Antibody variants against a Brevibacillus SET domain-containing protein

A helix-borne phenylalanine, met by both antibody chains, marked the starting site on this Brevibacillus SET domain-containing protein. All structures and binding outcomes were model predictions, not measurements.

Target: MLRIEYIEGKGRGVIAAKNIKQGTIIERSPVIVIPQNEIPYIFNTVLINYSFSWGSNETAIALGCGSLYNHSYHPNATYYTRIDDMCIVFQALENIQAGQEITIDYGWHPNAFVWE

Starting Fv: VH: DVQLQESGPSLVKPSQTLSLTCSVTGDLVSSNSWSWIRKFPGNRLEYMGYVLPKANIYYNPSLKSRISITRDTSKNQYYLDLNSVTTEDTATYYCANLGLDYWGQGTLVTVSA VL: DIVLTQSPATLSVTPGNSVSLSCRASQSVDLPVHWYQQKSHESPRLLIKYSSTRESGIPSRFSGSGSGTDFTLSINSVETEDFGMYFCQQPLYYTMTFGGGTKLEIK

Backbone model:
């Protein structure tokens, strides 16, 4: 279904192993939640670069392939959190052919404020 | 081997927007966390803000109404915009990674009429 | 907000002597401070993480200690290349503050 490959110039990425139709749930990635008071301990580690925002003041590491999808401004997938289910869901925005990289928009926002 | 280099104007007039570019080689802007720091005359350092790949952005509360940090992954660059500058914003501006173990060379920006 | 107070502001030393630089936090910090060196016309260089962990390539004459509110950078047998500014920094993502610095200069 999914495979992890090295992609030149991008490091590891997630590749579709089969054709994926638009709207398909690609993956429901369980998360390890890092409580607010523990974030400082991962802040200067590689883990911070794989983390997602979680709730109002936490961060999460997605399991499976969830923390390994690369960024694109023209992504073929999207993601959203399910707080009650403790997962991040990845969903196809368009048809994805076998062999194509699955990408998401990491969502940097000008003027966003977090962590007060 | 990660290298960062600041570029932008050395002189900005009061009330204008200060805009700086950090060019990154040896690593991906989209996959890492990045910071802006400035050093005022008199050697005081101020952490301005940072961006994480998939998590939210932090802005220093003293700047949060005026600052934005953005990126362009196609150019492997990230940016600082500081609005409504005054002479008190005169400083040497540095880009750096989040851990502050890689720094740019710094660029002096003077705000004066 | 956490204020880091470094003392002394200026420290004059003859090469070969040992010195200690102080960093005091206004309240106990969750993580110990980092220490940076900045020489004239250079960018800051990370010396010590988490109060006492020396970065790769940093000479063993640099060491750090302390916890809670009181932190110390020690330079044993100062060399001429050690002169410059020294900053402590708290690495907490929600406060991200630097001390005011100590200038180490030749006596």
């Amino acid at each position: 279904m999914l495979r992890i490959e090295y992609i030149e110039g991008k490091g590891r990425g997630v590749i579709a192993a089969k054709n994926i139709k638009q709207g398909t749930i690609i993956e429901r990635s369980p998360v390890i939640v890092i409580p607010q008071n523990e974030i400082p301990y991962i802040f200067n580690t590689v883990l911070i670069n794989y983390s997602f925002s979680w709730g109002s003041n936490e961060t999460a590491i997605a399991l499976g392939c969830g923390s390994l999808y690369n960024h694109s401004y023209h992504p073929n997938a999207t993601y959203y959190t399910r707080i009650d289910d403790m997962c991040i869901v990845f969903q196809a925005l368009e048809n994805i052919q076998a062999g194509q990289e699955i990408t998401i928009d990491y969502g940097w926002h000008p003027n966003a404020f977090v962590w007060e | 081997d990660v290298q960062l280099q600041e570029s932008g104007p050395s002189l900005v007039k009061p009330s204008q927007t200060l805009s700086l570019t950090c060019s990154v080689t040896g690593d991906l802007v989209s996959s890492n966390s990045w910071s802006w720091i400035r050093k005022f005359p008199g050697n005081r350092l101020e952490y301005m803000g940072y961006v994480l790949p998939k998590a939210n952005i932090y802005y220093n509360p003293s700047l949060k109404s005026r600052i934005s940090i953005t990126r362009d992954t196609s150019k492997n660059q990230y940016y600082l915009d500081l609005n409504s500058v005054t002479t008190e914003d005169t400083a040497t501006y540095y880009c750096a990674n989040l851990g502050l173990d890689y720094w740019g060379q710094g660029t002096l920006v003077t705000v004066s009429a | 907000d956490i204020v880091l107070t470094q003392s002394p502001a200026t420290l004059s030393v003859t090469p070969g002597n040992s010195v200690s630089l102080s960093c005091r936090a206004s309240q106990s910090v969750d993580l110990p401070v980092h220490w940076y060196q900045q020489k004239s016309h250079e960018s800051p260089r990370l010396l010590i993480k988490y109060s006492s962990t020396r970065e790769s390539g940093i000479p063993s004459r640099f060491s750090g200690s302390g916890s809670g509110t009181d932190f110390t950078l020690s330079i044993n047998s100062v060399e001429t290349e050690d002169f410059g500014m020294y900053f402590c920094q708290q690495p907490l993502y929600y406060t991200m503050t630097f001390g005011g610095g100590t200038k180490l200069e030749i006596k």

Numbering ran sequentially along each chain. H: and L: marked heavy- and light-chain residues, and unprefixed residues were the target's. Each trial modified the template, the best design so far.

Trial 1. With S to L at position H:33 and A to Y at H:55, predicted binding was far weaker than the template's. H:S33 in CDR-H1 had hydrogen-bonded to N49, and H:A55 in CDR-H2 had grazed S53. The variant could not be placed reliably, leaving crowding a guess.

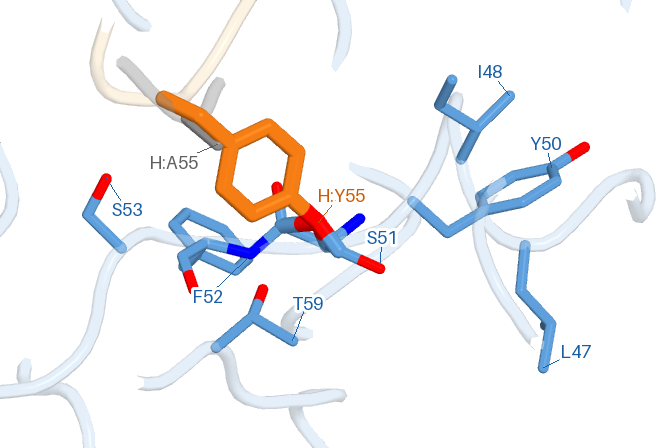
A to Y at H:55 near S51, F52 and S53, with the old side chain gray, the new orange and target residues blue. Each close-up shows one of several predicted models, with close polar atoms joined by dashes; some don't hold up in repeat predictions, and the text doesn't count them.

Trial 2. The model suggested that L to Y at H:52, Y to W at H:58 and L to M at H:98 lowered affinity. H:Y52 added contacts with F43 and W108, and H:W58 rested on W115. However, H:M98 in CDR-H3 kept only I48, while H:Y50 and L:M96 also left F43, possibly outweighing those gains.

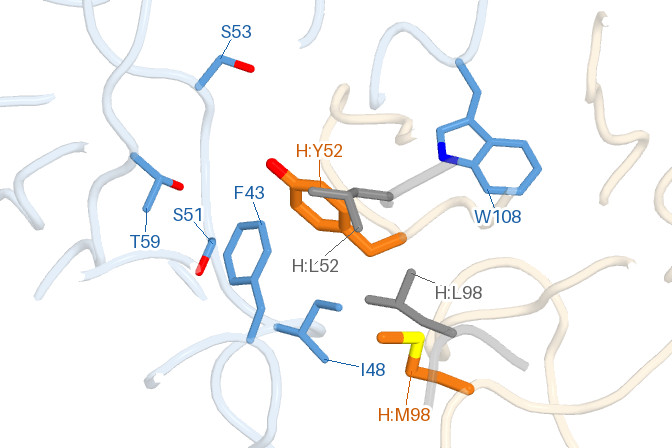
L to Y at H:52 and L to M at H:98, with F43, I48 and W108.

Trial 3. Given G to A at H:99 and P to A at L:91, the complex was predicted to be more stable. Both CDR3 positions had only brushed the target. H:A99 now packed against N44 and hydrogen-bonded to it through the backbone, while L:A91 met P40 and F43. Methyl groups seemed to suit this close approach. Both changes entered the template.

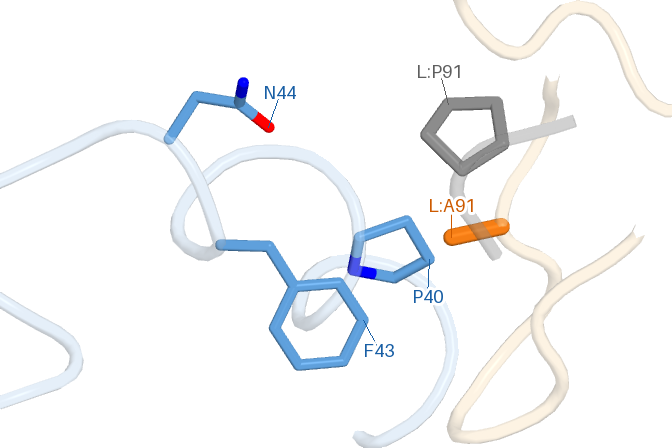
P to A at L:91, with P40, F43 and N44.

Trial 4. Per the model, Y to S at H:59 with Y to I at L:93 probably lowered affinity. H:59 lost its faint contact with V114 and W115, and isoleucine gave up the tyrosine's packing on Q36 and N37. Both shorter side chains apparently covered less surface.

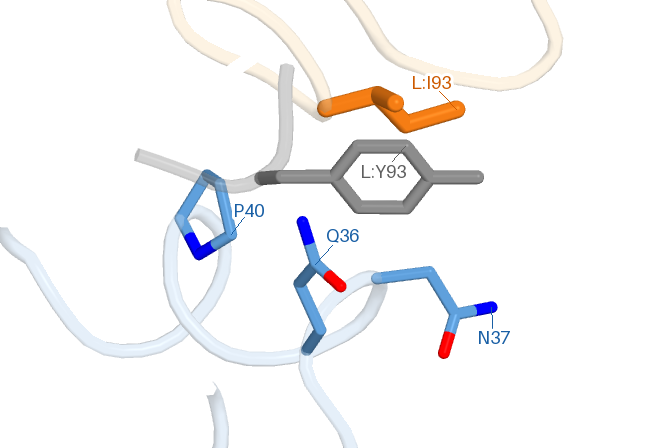
Y to I at L:93, with Q36, N37 and P40.

Trial 5. For predicted binding, A to L at H:55 with L to F at H:98 was very harmful. H:L55 reached S51, F52, T59 and W115, but H:F98 lost I48, the binder shifted, and framework H:T73 lost its hydrogen bonds to Y73. The added bulk may have displaced the antibody.

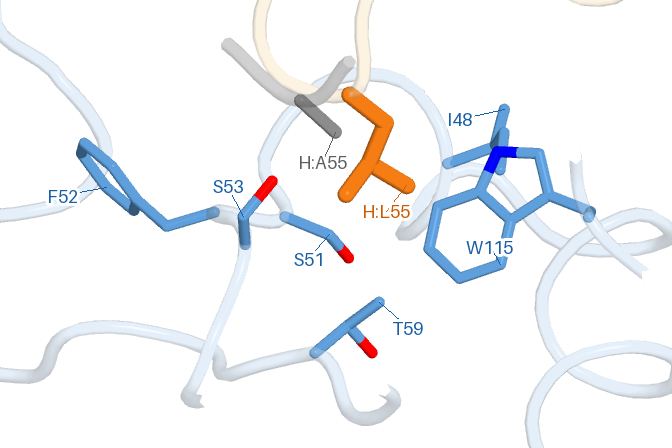
A to L at H:55, with S51, F52, T59 and W115.

Trial 6. With P to L at L:32, L to G at L:92 and Y to L at L:94, predicted affinity rose above the template's. L:L32 in CDR-L1 extended packing from Y41 to P40, plausibly suiting those nonpolar rings. Position L:92 stayed marginal, and L:94 exchanged N57 for Q36 while keeping I39 and W115. All three were retained, their individual contributions unresolved.

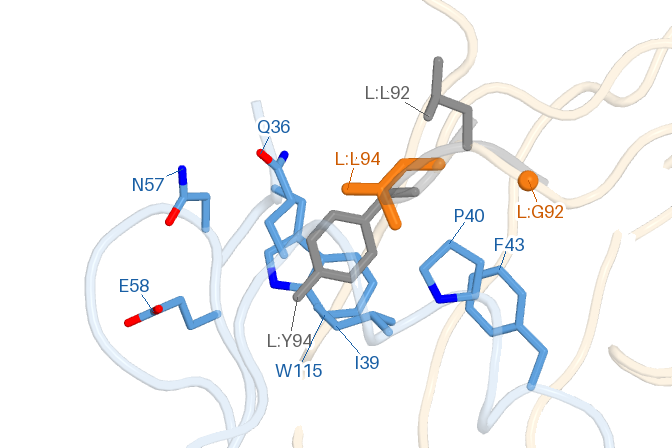
Y to L at L:94 and L to G at L:92, with Q36, I39, P40 and W115.

Trial 7. The variant carrying D to S at H:101 and Y to S at L:93 was predicted to bind about as strongly as the template. H:101 had no lasting contact before or after, and L:93 by now only skimmed P40 and F43 with either side chain, so little seemed at stake. The template stood.

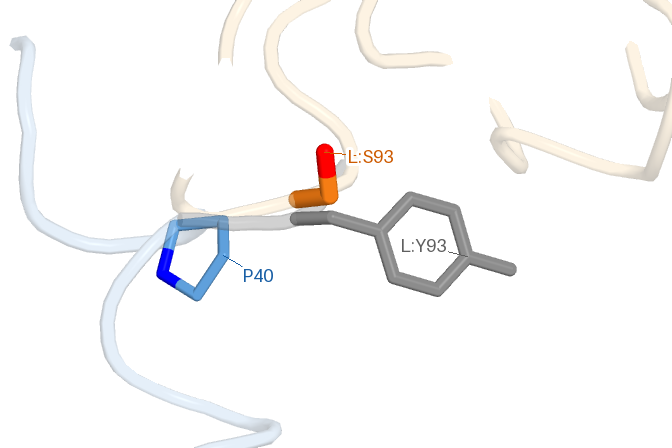
Y to S at L:93, with P40.

Trial 8. The model suggested that L to Q at H:98 with A to V at L:91 left affinity lower. Glutamine kept F43 but lost I48, and valine only grazed P40, losing alanine's faint touch on F43. A polar amide probably suited this hydrophobic patch poorly.

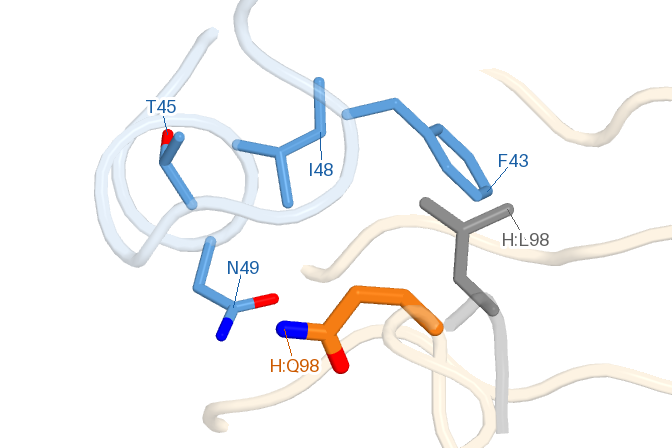
L to Q at H:98, with F43 and I48.

Trial 9. With S to A at H:30 and N to G at H:56, the modelled complex was more stable. H:30 moved from H71 to W108. Glycine surrendered asparagine's hydrogen bonds to S53, but H:K54 gained a backbone pairing with that residue. Glycine's flexibility may have let CDR-H2 settle against the strand. Both changes were carried forward.

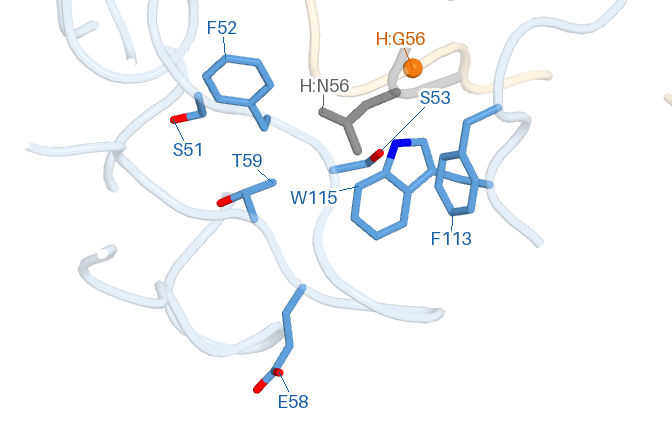
N to G at H:56, with S53, F113 and W115.

Trial 10. Per the model, S to T at H:33, I to P at H:57 and L to M at L:32 sharply lowered affinity. Threonine packed on I48 instead of bonding to N49. Proline, lacking an amide hydrogen, lost the backbone bond to F113, as well as packing on A112. Methionine added P40 to Y41, evidently without compensating.

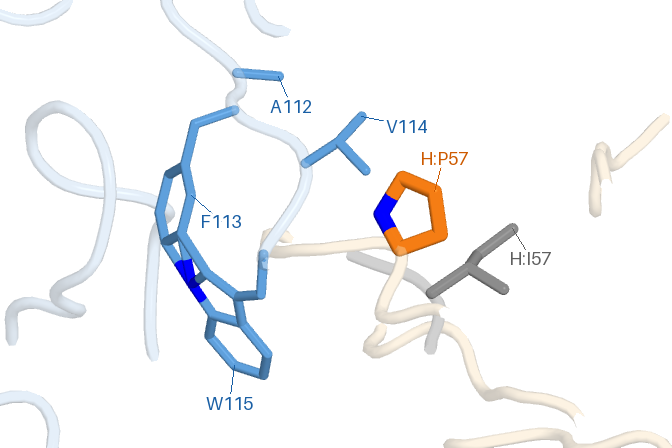
I to P at H:57, with A112, F113 and W115.

Trial 11. For computed binding, L to P at H:98 with A to Y at H:99 was harmful. Tyrosine kept N44 and added packing and a hydrogen bond at T45, but proline abandoned F43 and I48. Losing that hydrophobic bridge probably mattered more.

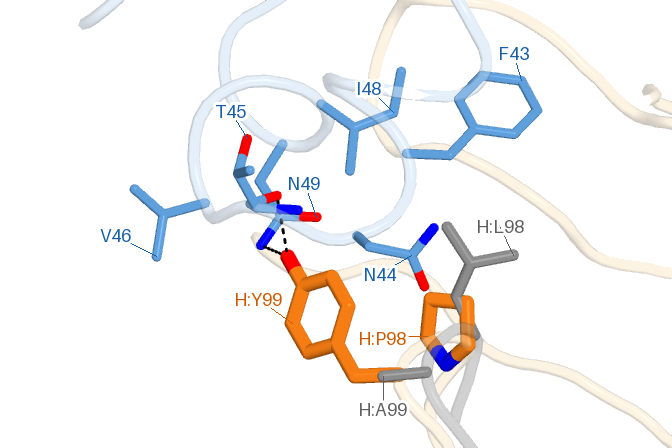
A to Y at H:99 and L to P at H:98, with F43, N44, T45 and I48.

Trial 12. With Y to S at H:59 and L to I at L:32, predicted affinity sank below the template's. Isoleucine preserved packing on Y41, whereas serine scarcely reached V114, where the tyrosine ring had rested. As in trial 4, H:59 was a plausible cause.

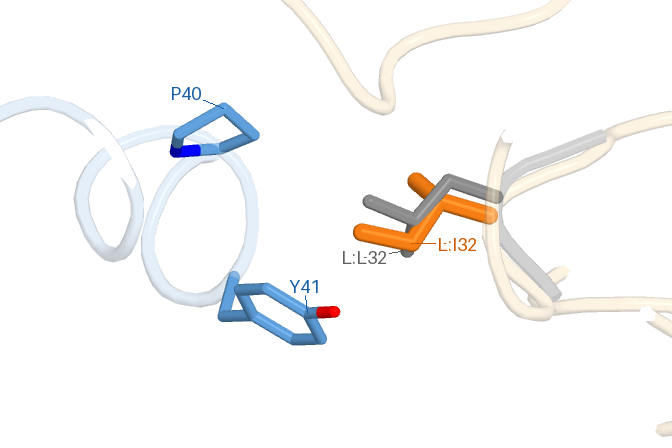
L to I at L:32, with P40 and Y41.

Trial 13. The variant with S to L at H:33 and Y to W at H:58 was predicted to bind far less strongly. Tryptophan kept W115, but leucine traded the N49 hydrogen bonds for I48 packing. H:N32 also lost N49, and H:L28 left G9 and K10. CDR-H1 seemingly depended on the small serine.

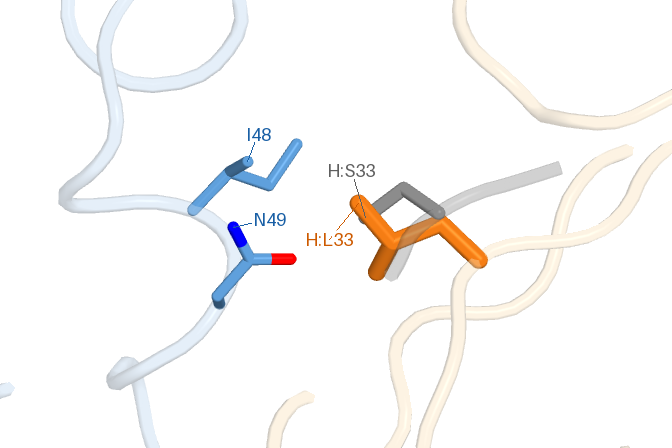
S to L at H:33, with I48 and N49.

Trial 14. The model suggested that K to E at H:54 with L to Y at L:94 left affinity much lower. Lysine had lain against Y50, F52 and Y106, and leucine against F43. No dependable arrangement emerged. Earlier templates had accommodated L:Y94, casting suspicion on the shorter, negative glutamate.

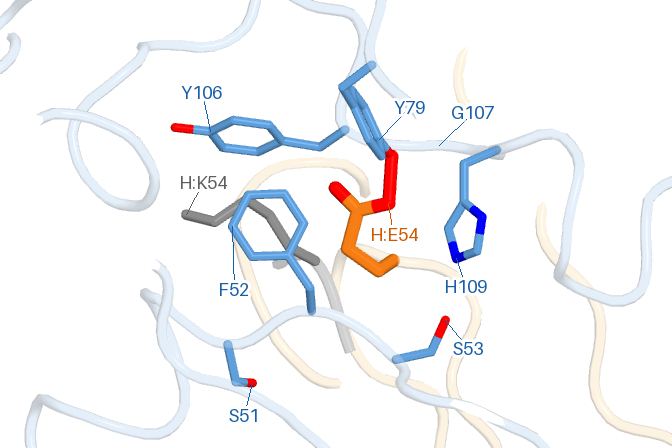
K to E at H:54, with F52, S53 and Y106.

Trial 15. Given Y to D at H:59 and D to N at L:30, the complex was predicted to be less stable. Aspartate hardly reached V114, and asparagine kept the hydrogen bond to Y41 but lost the packing. H:I57 also left A112. Thinner contact in both regions may have explained the decline.

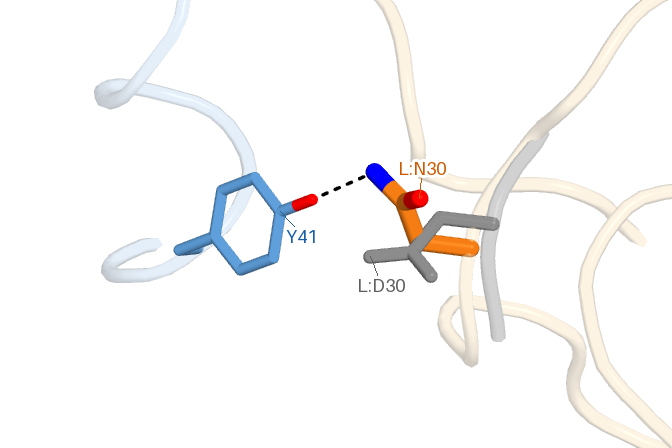
D to N at L:30, with Y41.

Trial 16. Per the model, N to H at H:32, P to T at H:53 and Y to F at H:59 greatly lowered affinity. Histidine lost the N49 hydrogen bond, although threonine supplied one and kept proline's contacts. Phenylalanine left V114, and H:K54 lost its S53 pairing. Removing proline may have loosened CDR-H2.

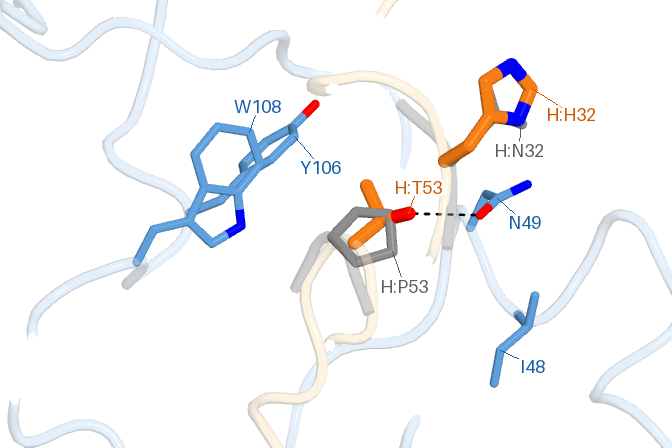
P to T at H:53 and N to H at H:32, with N49, Y106 and W108.

The best design came from trial 9 and combined the changes of trials 3, 6 and 9. It was predicted to bind far better than the start, with a confidently modelled interface.

Final Fv: VH: DVQLQESGPSLVKPSQTLSLTCSVTGDLVASNSWSWIRKFPGNRLEYMGYVLPKAGIYYNPSLKSRISITRDTSKNQYYLDLNSVTTEDTATYYCANLALDYWGQGTLVTVSA VL: DIVLTQSPATLSVTPGNSVSLSCRASQSVDLLVHWYQQKSHESPRLLIKYSSTRESGIPSRFSGSGSGTDFTLSINSVETEDFGMYFCQQAGYLTMTFGGGTKLEIK

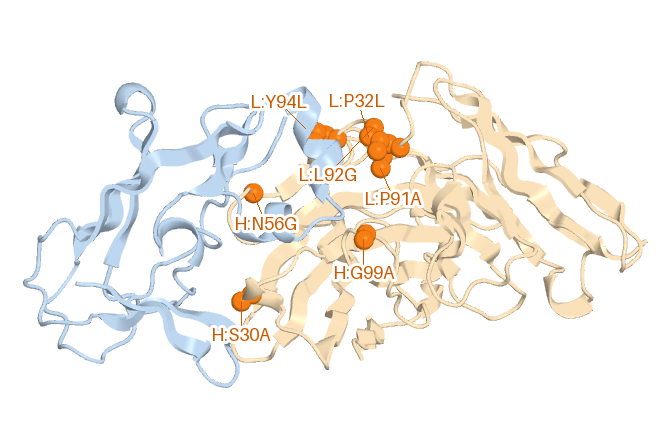
The final complex, with the target pale blue, the binder pale orange and changed side chains as orange spheres.

Although no change was tested alone, the predictions favored leucine at H:98 bridging F43 and I48, with H:N32 and H:S33 hydrogen-bonding to N49. In CDR-H2 they favored H:P53, H:K54 against the aromatic cluster, H:Y59 on V114, and backbone pairing from H:54, H:55 and H:57 to S53, S51, F113 and W115. Small residues suited H:30, H:55, H:56, H:99 and L:91, while L:D30 and L:L32 covered Y41 and L:L94 met F43. The predictions argued against enlarging H:33 or H:55, placing proline at H:57, or replacing H:L98 or H:Y59, even where new contacts appeared.